# Minibinder variants against a CdiI immunity protein domain-containing protein

The target was a CdiI immunity protein domain-containing protein from Streptomycetaceae, and the sequence used may represent just one domain. Its site was mostly helical, with aromatic side chains alongside acidic residues and arginines.

Target sequence: MPGWGEDERLRRFYESCFRGDTIHEIGEFKPYASDGSEFAHRLQVSLEYLLEQQPASTKDWLSLTGFQFFSEGELYGFLLDVYHYFYGDRAEPPSAPDPDRPPPGNQDQFWTEWR

The starting binder had 63 residues, forming two helices joined by a loop: PYERYKRKLDDLQYQLAELEAEAAMPEEEQEMPPALLQLVIRIVRRLIPRVIREYIEAVRRNQ

Predicted structure:
Amino acid sequence: MPGWGEDERLRRFYESCFRGDTIHEIGEFKPYASDGSEFAHRLQVSLEYLLEQQPASTKDWLSLTGFQFFSEGELYGFLLDVYHYFYGDRAEPPSAPDPDRPPPGNQDQFWTEWR
Amino acid sequence: PYERYKRKLDDLQYQLAELEAEAAMPEEEQEMPPALLQLVIRIVRRLIPRVIREYIEAVRRNQ
């Protein structure tokens, strides 16, 4: 995987905690993301890098986490909401999109262009 | 629907094995703090029976 935030010691966290069936438990992860620890600092820096540089495509994200986003806007919009939940003013955990939702518009056309 | 749920279960079992392997490493080599790692392991372990239940419910709905 590309070095997201230059810290390879976050790969398993993203892989395990941003999965479609794990991400719904994000409220349980917040205390560890914001407790002032070395891990919390590494995660904050990594998320800031992701949001500032937007280095991952939706295909990259799918490959890492198994979670299908249909546009970079959707992906980074969700990551921004997570960032504000962990580190900013958002009080409630964000809802991930339904992992079983169909793509927007014509489904056959979307998958053709996706390839 | 069986193949979709089988893939989910296989993926969760693989994820659990990877997490447990990390938990067996010295703390300084772990990606996650020990308490967080154990929390994630508990969540993944809880998801396995939930996927089985969802499969059973999906089969029942299609009858």

All structures and contacts here came from modelled complexes, and every binding outcome is a prediction rather than a measurement. Each step made one or more replacements in the running best binder.

## Step 1: p.Glu28Leu

Predicted binding strength for p.Glu28Leu seemed about level with the running best, then the starting design. In the binder's loop, Glu28 had no lasting target contact, and leucine only grazed target Arg9. The position probably lay too far out to matter, and glutamate stayed.

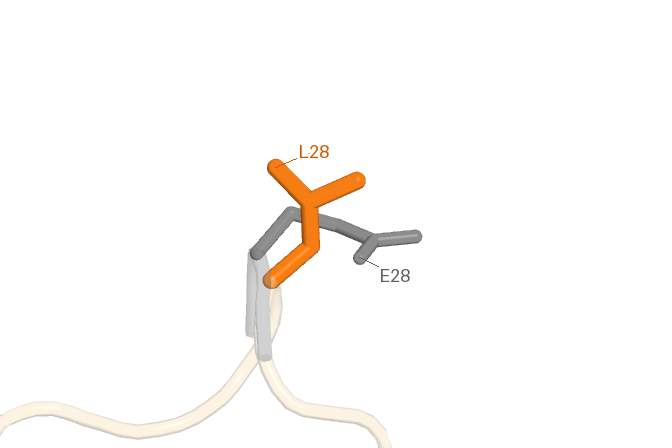
Binder p.Glu28Leu, with the old side chain gray and the new one orange; target residues, blue in close-ups, are too distant to appear here. Dashes in these pictures mark polar contacts in a single prediction; the text follows the consensus of the predictions, so the two can differ.

## Step 2: p.Lys8Arg

With p.Lys8Arg, the binder was predicted to bind far more strongly than the running best. Lys8, on helix 1, had no stable partner, whereas arginine formed a salt bridge with target Asp21. Both carry a positive charge, so arginine's longer reach and forked guanidinium group probably made the difference.

Elsewhere, binder Gln15 gained a hydrogen bond to target Thr22, and binder Val40 and Ile43 settled against target Phe29 and Glu28, respectively. The replacement was carried forward.

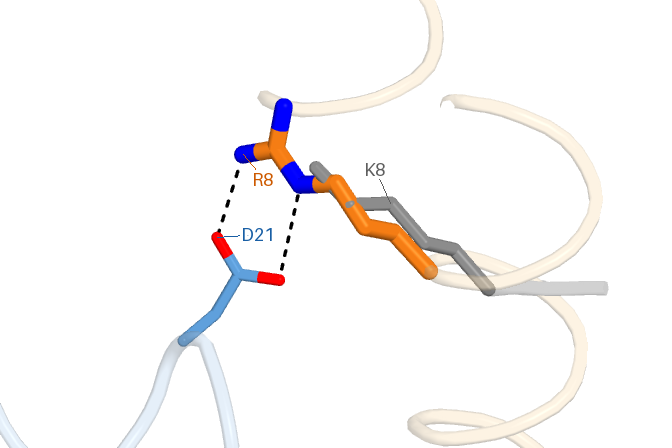
Binder p.Lys8Arg with target Asp21.

## Step 3: p.Glu31Ala

In the model, p.Glu31Ala made little difference to binding. Glu31, in the binder's loop, had rested against target Arg9 and Arg12, hydrogen-bonded to the backbone of target Arg11 and Arg12, and used its own backbone to bond with target Arg42. Alanine lost those bonds but kept the packing and added target Glu8. The bonds were apparently dispensable, or offset by shifts elsewhere. Alanine was not adopted.

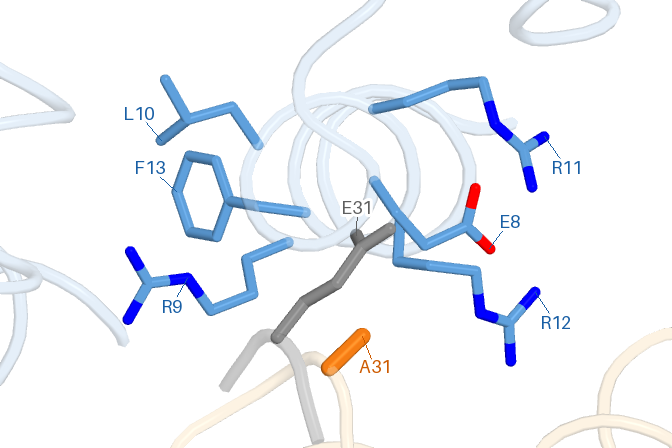
Binder p.Glu31Ala beside target Glu8 through Phe13.

## Step 4: p.Arg4Gln

Set against the running best, p.Arg4Gln was about equal in predicted binding. On binder helix 1, Arg4 had only brushed target Asp100, and glutamine formed a hydrogen bond to it. An exposed hydrogen bond competes with water, which may explain why it added so little. Arg4 stayed.

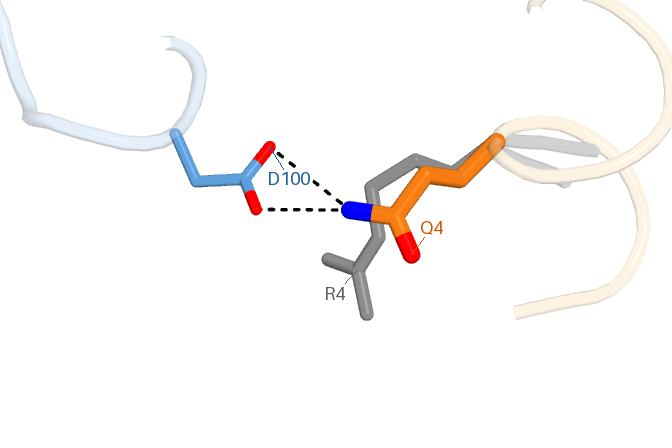
Binder p.Arg4Gln with target Asp100.

## Step 5: p.Met32Leu

For p.Met32Leu, computed affinity was essentially flat. Methionine and leucine at this loop position both lay against target Arg12 and Phe13, suggesting that either medium-sized hydrophobic side chain could cover the patch. The running best was unchanged.

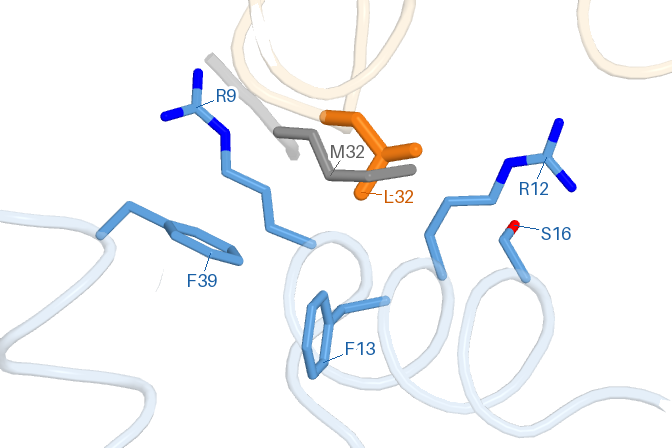
Binder p.Met32Leu among target Arg9, Arg12, Phe13, Ser16 and Phe39.

## Step 6: p.Glu18Gln, p.Glu31Trp and p.Arg50Tyr

When p.Glu18Gln, p.Glu31Trp and p.Arg50Tyr went into the binder, predicted affinity fell. On helix 1, neutral Gln18 reduced a salt bridge with target Arg12 to a glancing contact. In the loop, Trp31 covered target Glu8, Arg9 and Arg12 but lacked glutamate's hydrogen bonds, and binder Met32 lost its packing against target Arg12. On helix 2, Tyr50 gave up arginine's faint contact with target Glu25.

A looser hold on target Arg12 was a plausible cause, although no single replacement could be blamed. All three were dropped.

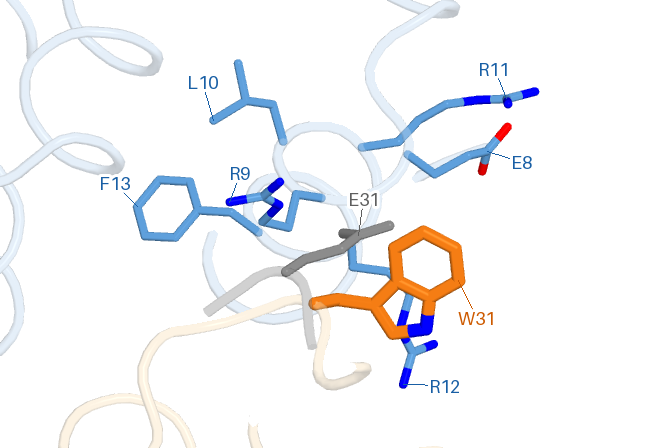
Binder p.Glu31Trp beside target Glu8 through Phe13.

## Step 7: p.Ala35Trp

Modelled binding strength for p.Ala35Trp was lower than for the running best. Ala35, on binder helix 2, had sat against target Tyr32, and tryptophan reached target Phe39 as well. However, binder Glu31 lost its packing with target Arg9 and came near the like-charged target Glu8, while binder Gln30 lost a backbone hydrogen bond to target Arg9. The bulky ring may have displaced the loop, outweighing a new salt bridge between binder Arg7 and target Asp100. Alanine stayed.

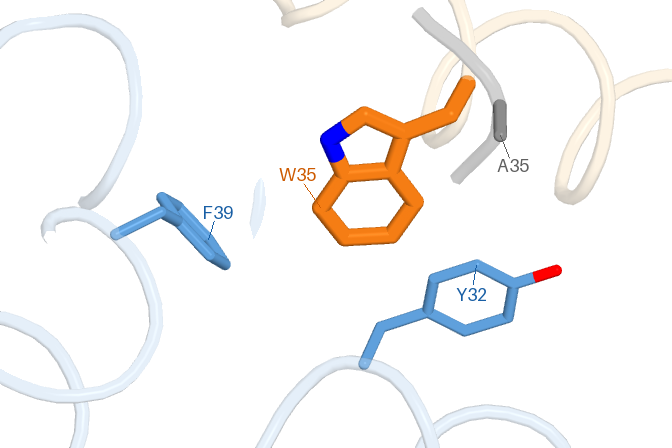
Binder p.Ala35Trp with target Tyr32 and Phe39.

## Step 8: p.Arg4Asn, p.Leu12Pro and p.Glu31Arg

The binder carrying p.Arg4Asn, p.Leu12Pro and p.Glu31Arg was predicted to bind far more weakly than the running best. Beforehand, binder Arg4 had lightly touched target Asp100, binder Leu12 had grazed target Asp21 and Thr22, and binder Glu31 had lain against target Arg9 and Arg12.

The variant could not be placed reliably on the target, so its contacts offered no explanation. Proline may have disrupted helix 1, and Arg31 may have been repelled by the target's arginines, but neither effect was isolated. The set was discarded.

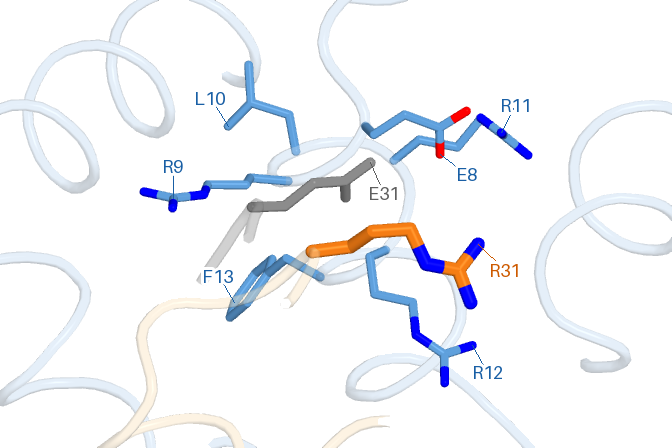
Binder p.Glu31Arg with target Glu8 through Phe13.

## Step 9: p.Glu31Leu

The p.Glu31Leu replacement was expected to improve binding. Leucine gave up glutamate's hydrogen bonds and lay across target Glu8, Arg9 and Arg12. Alanine had touched the same residues without benefit, so leucine probably covered more of the hydrocarbon stems beneath their charged tips.

Among other shifts, binder Leu12 settled against target Asp21, while binder Met32 lost its packing with target Phe13. This variant became the running best.

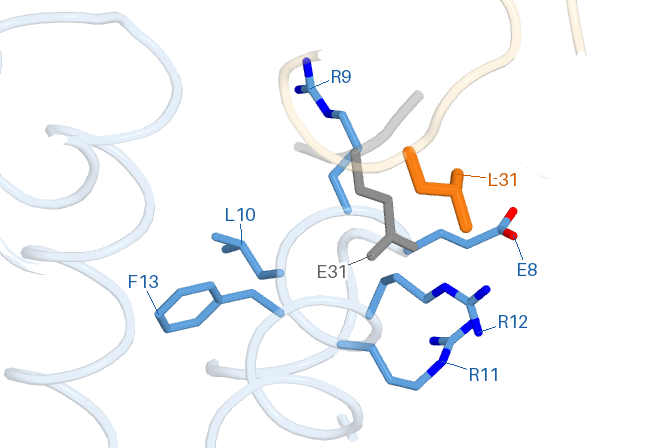
Binder p.Glu31Leu beside target Glu8 through Phe13.

## Step 10: p.Asp11Gln, p.Glu18Asp and p.Val51Thr

Compared with the running best, the variant with p.Asp11Gln, p.Glu18Asp and p.Val51Thr had inferior predicted binding. On helix 1, Gln11 lost aspartate's salt bridge with target Arg19. Binder Glu18 had made a backbone hydrogen bond to target Arg12; aspartate formed a salt bridge instead, but sat close to the negatively charged target Glu15. On helix 2, Thr51 merely skimmed target Asp21, as valine had.

The lost charge pair and the new repulsion could both have contributed. None of the replacements was kept.

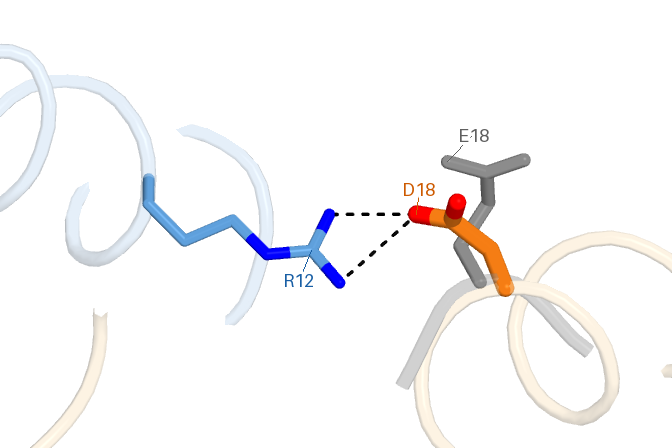
Binder p.Glu18Asp with target Arg12.

## Step 11: p.Glu18Ser, p.Met32Leu and p.Leu39Gln

For p.Glu18Ser, p.Met32Leu and p.Leu39Gln together, computed affinity went up. Binder Ser18 kept the backbone hydrogen bond to target Arg12 and also bonded to it through its hydroxyl. In the loop, Leu32 touched target Arg12 and Phe13, where methionine had by then reached only the arginine. On helix 2, Gln39 preserved leucine's packing with target Phe29 and Tyr32, and its amide hydrogen-bonded to target Glu28, which leucine had simply leaned on.

Neutral polar groups may have suited these charged partners. Leu32 alone had made little difference in an earlier background, but individual contributions here could not be separated. All three were carried forward.

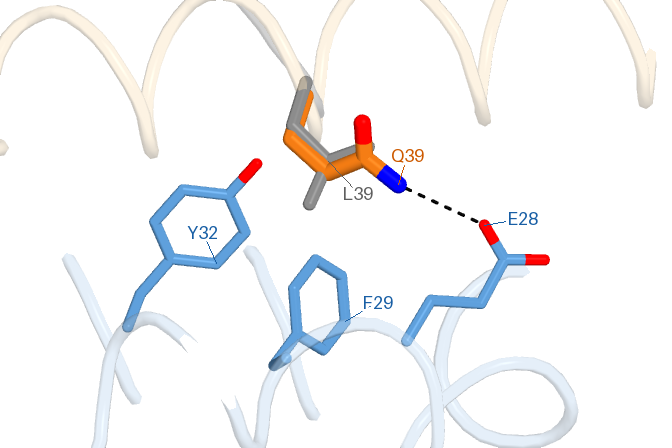
Binder p.Leu39Gln with target Glu28, Phe29 and Tyr32.

## Step 12: p.Gln39Phe

When p.Gln39Phe was introduced, predicted affinity held about steady. Phenylalanine met target Glu28, Phe29 and Tyr32 without glutamine's hydrogen bond. Binder Ala35 and Ile43 lost their packing with target Tyr32 and Phe29, respectively, so the ring may have only taken over surface from its neighbours. Gln39 stayed.

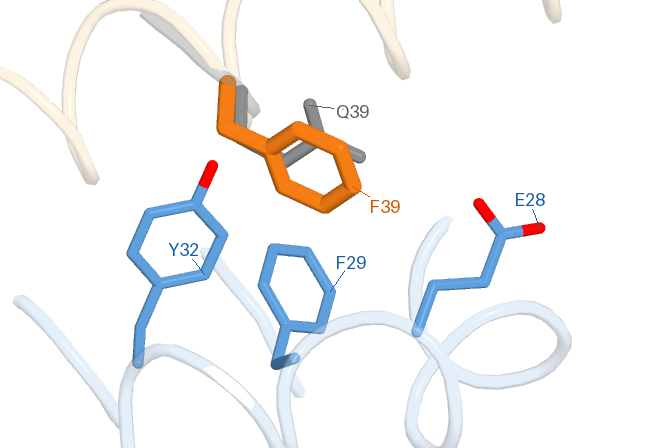
Binder p.Gln39Phe with target Glu28, Phe29 and Tyr32.

## Step 13: p.Leu31Lys

Predicted binding strength for p.Leu31Lys seemed level with the running best. Lysine lost this loop residue's backbone hydrogen bond to target Arg9 but still lay along target Glu8, Arg9 and Arg12. Its long hydrocarbon stem probably stood in for leucine, despite the positive tip. Leu31 was retained.

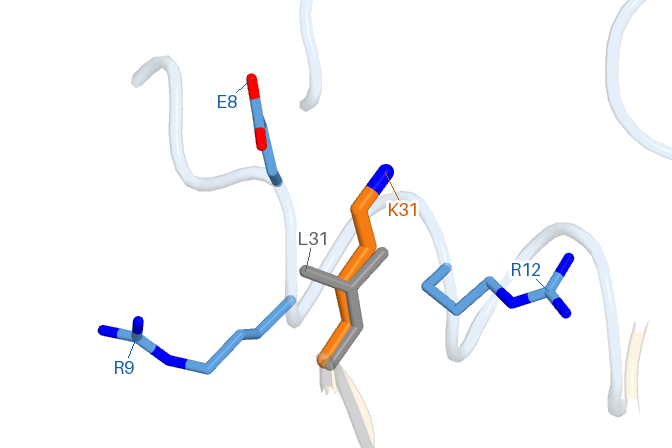
Binder p.Leu31Lys with target Glu8, Arg9 and Arg12.

## Step 14: p.Arg46Lys

As modelled, p.Arg46Lys made no appreciable difference to binding. Arg46, on binder helix 2, had formed salt bridges with target Glu25 and Glu28. Lysine found no lasting partner, and binder Gln39 also lost its hydrogen bond to target Glu28. The contacts did not explain this tolerance, though the retained positive charge may have sufficed near an acidic surface. Arg46 stayed.

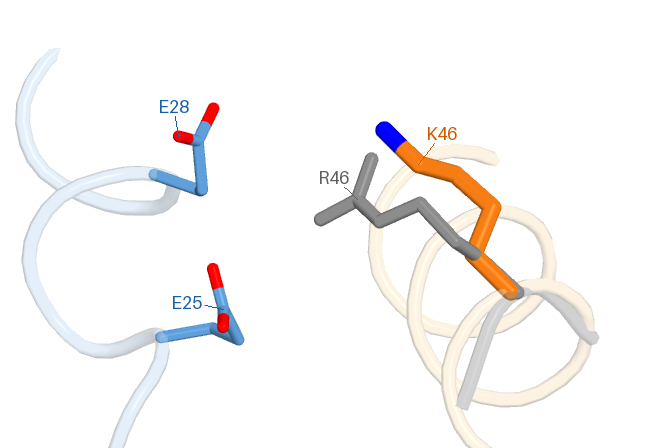
Binder p.Arg46Lys with target Glu25 and Glu28.

## Step 15: p.Leu31Gly

The p.Leu31Gly replacement was expected to impair binding. Glycine kept the backbone hydrogen bond to target Arg9 but lost leucine's packing with target Glu8, Arg9 and Arg12. Binder Ser18 also lost its backbone bond to target Arg12. Together with the lysine result, this suggested that packing at position 31 mattered more than its hydrogen bond, although glycine may also have loosened the loop. Leucine stayed.

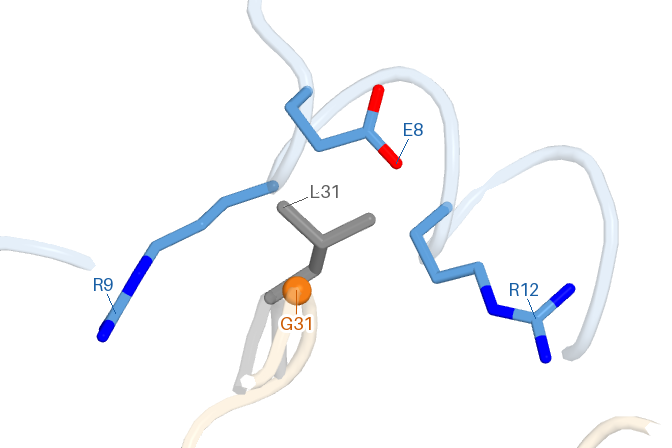
Binder p.Leu31Gly with target Glu8, Arg9 and Arg12.

## Step 16: p.Glu22Phe

Set against the running best, p.Glu22Phe showed weaker predicted binding. Glu22, on binder helix 1, had formed a salt bridge with target Arg12, whereas phenylalanine only rested against it. Binder Ser18 lost its backbone hydrogen bond to the same arginine. These polar losses apparently outweighed the ring's packing and a new contact between binder Leu32 and target Phe39. Glutamate was retained.

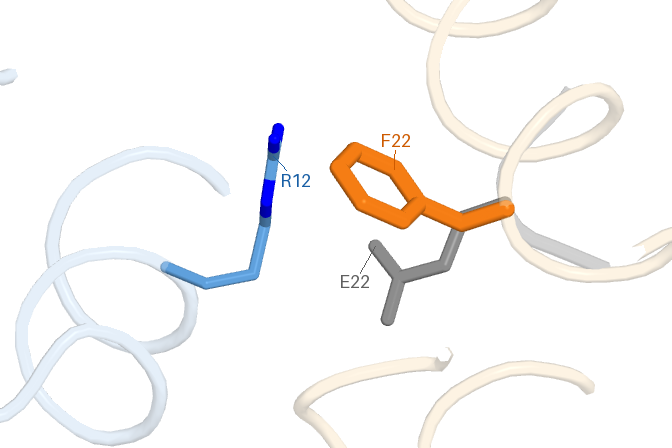
Binder p.Glu22Phe with target Arg12.

## The resulting design

The best design overall came from step 11 and was predicted to bind far better than the start. It carried p.Lys8Arg, p.Glu18Ser, p.Glu31Leu, p.Met32Leu and p.Leu39Gln.

Final sequence: PYERYKRRLDDLQYQLASLEAEAAMPEEEQLLPPALLQQVIRIVRRLIPRVIREYIEAVRRNQ

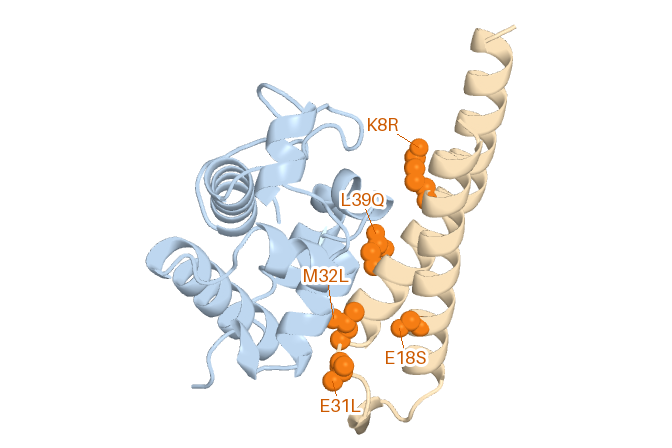
The final complex, with the target pale blue, the binder pale orange and side chains that differ from the start as orange spheres.

## What the predictions favored

On binder helix 1, the predictions favored polar partners for the target's charges. Arg8 opposite target Asp21 gave the largest gain from a single replacement, and glutamate at 22 suited target Arg12 better than phenylalanine. Binder Asp11 facing target Arg19, and binder Ser18 facing target Arg12, had support only from combined replacements.

In the binder's loop, position 31 favored a substantial aliphatic stretch, from leucine or lysine, while position 32 accepted methionine or leucine. On helix 2, small Ala35 suited target Tyr32, position 39 took glutamine or phenylalanine, and position 46 took arginine or lysine. Binder Pro33, Leu36, Val40 and Ile43 supplied hydrophobic cover for the target's aromatic patch, but were never varied.

The predictions argued against glycine at binder position 31, a bulky ring at 35, and trading the acid at 22 for an aromatic. More tentatively, they discouraged removing the charge at 11 or putting proline into helix 1.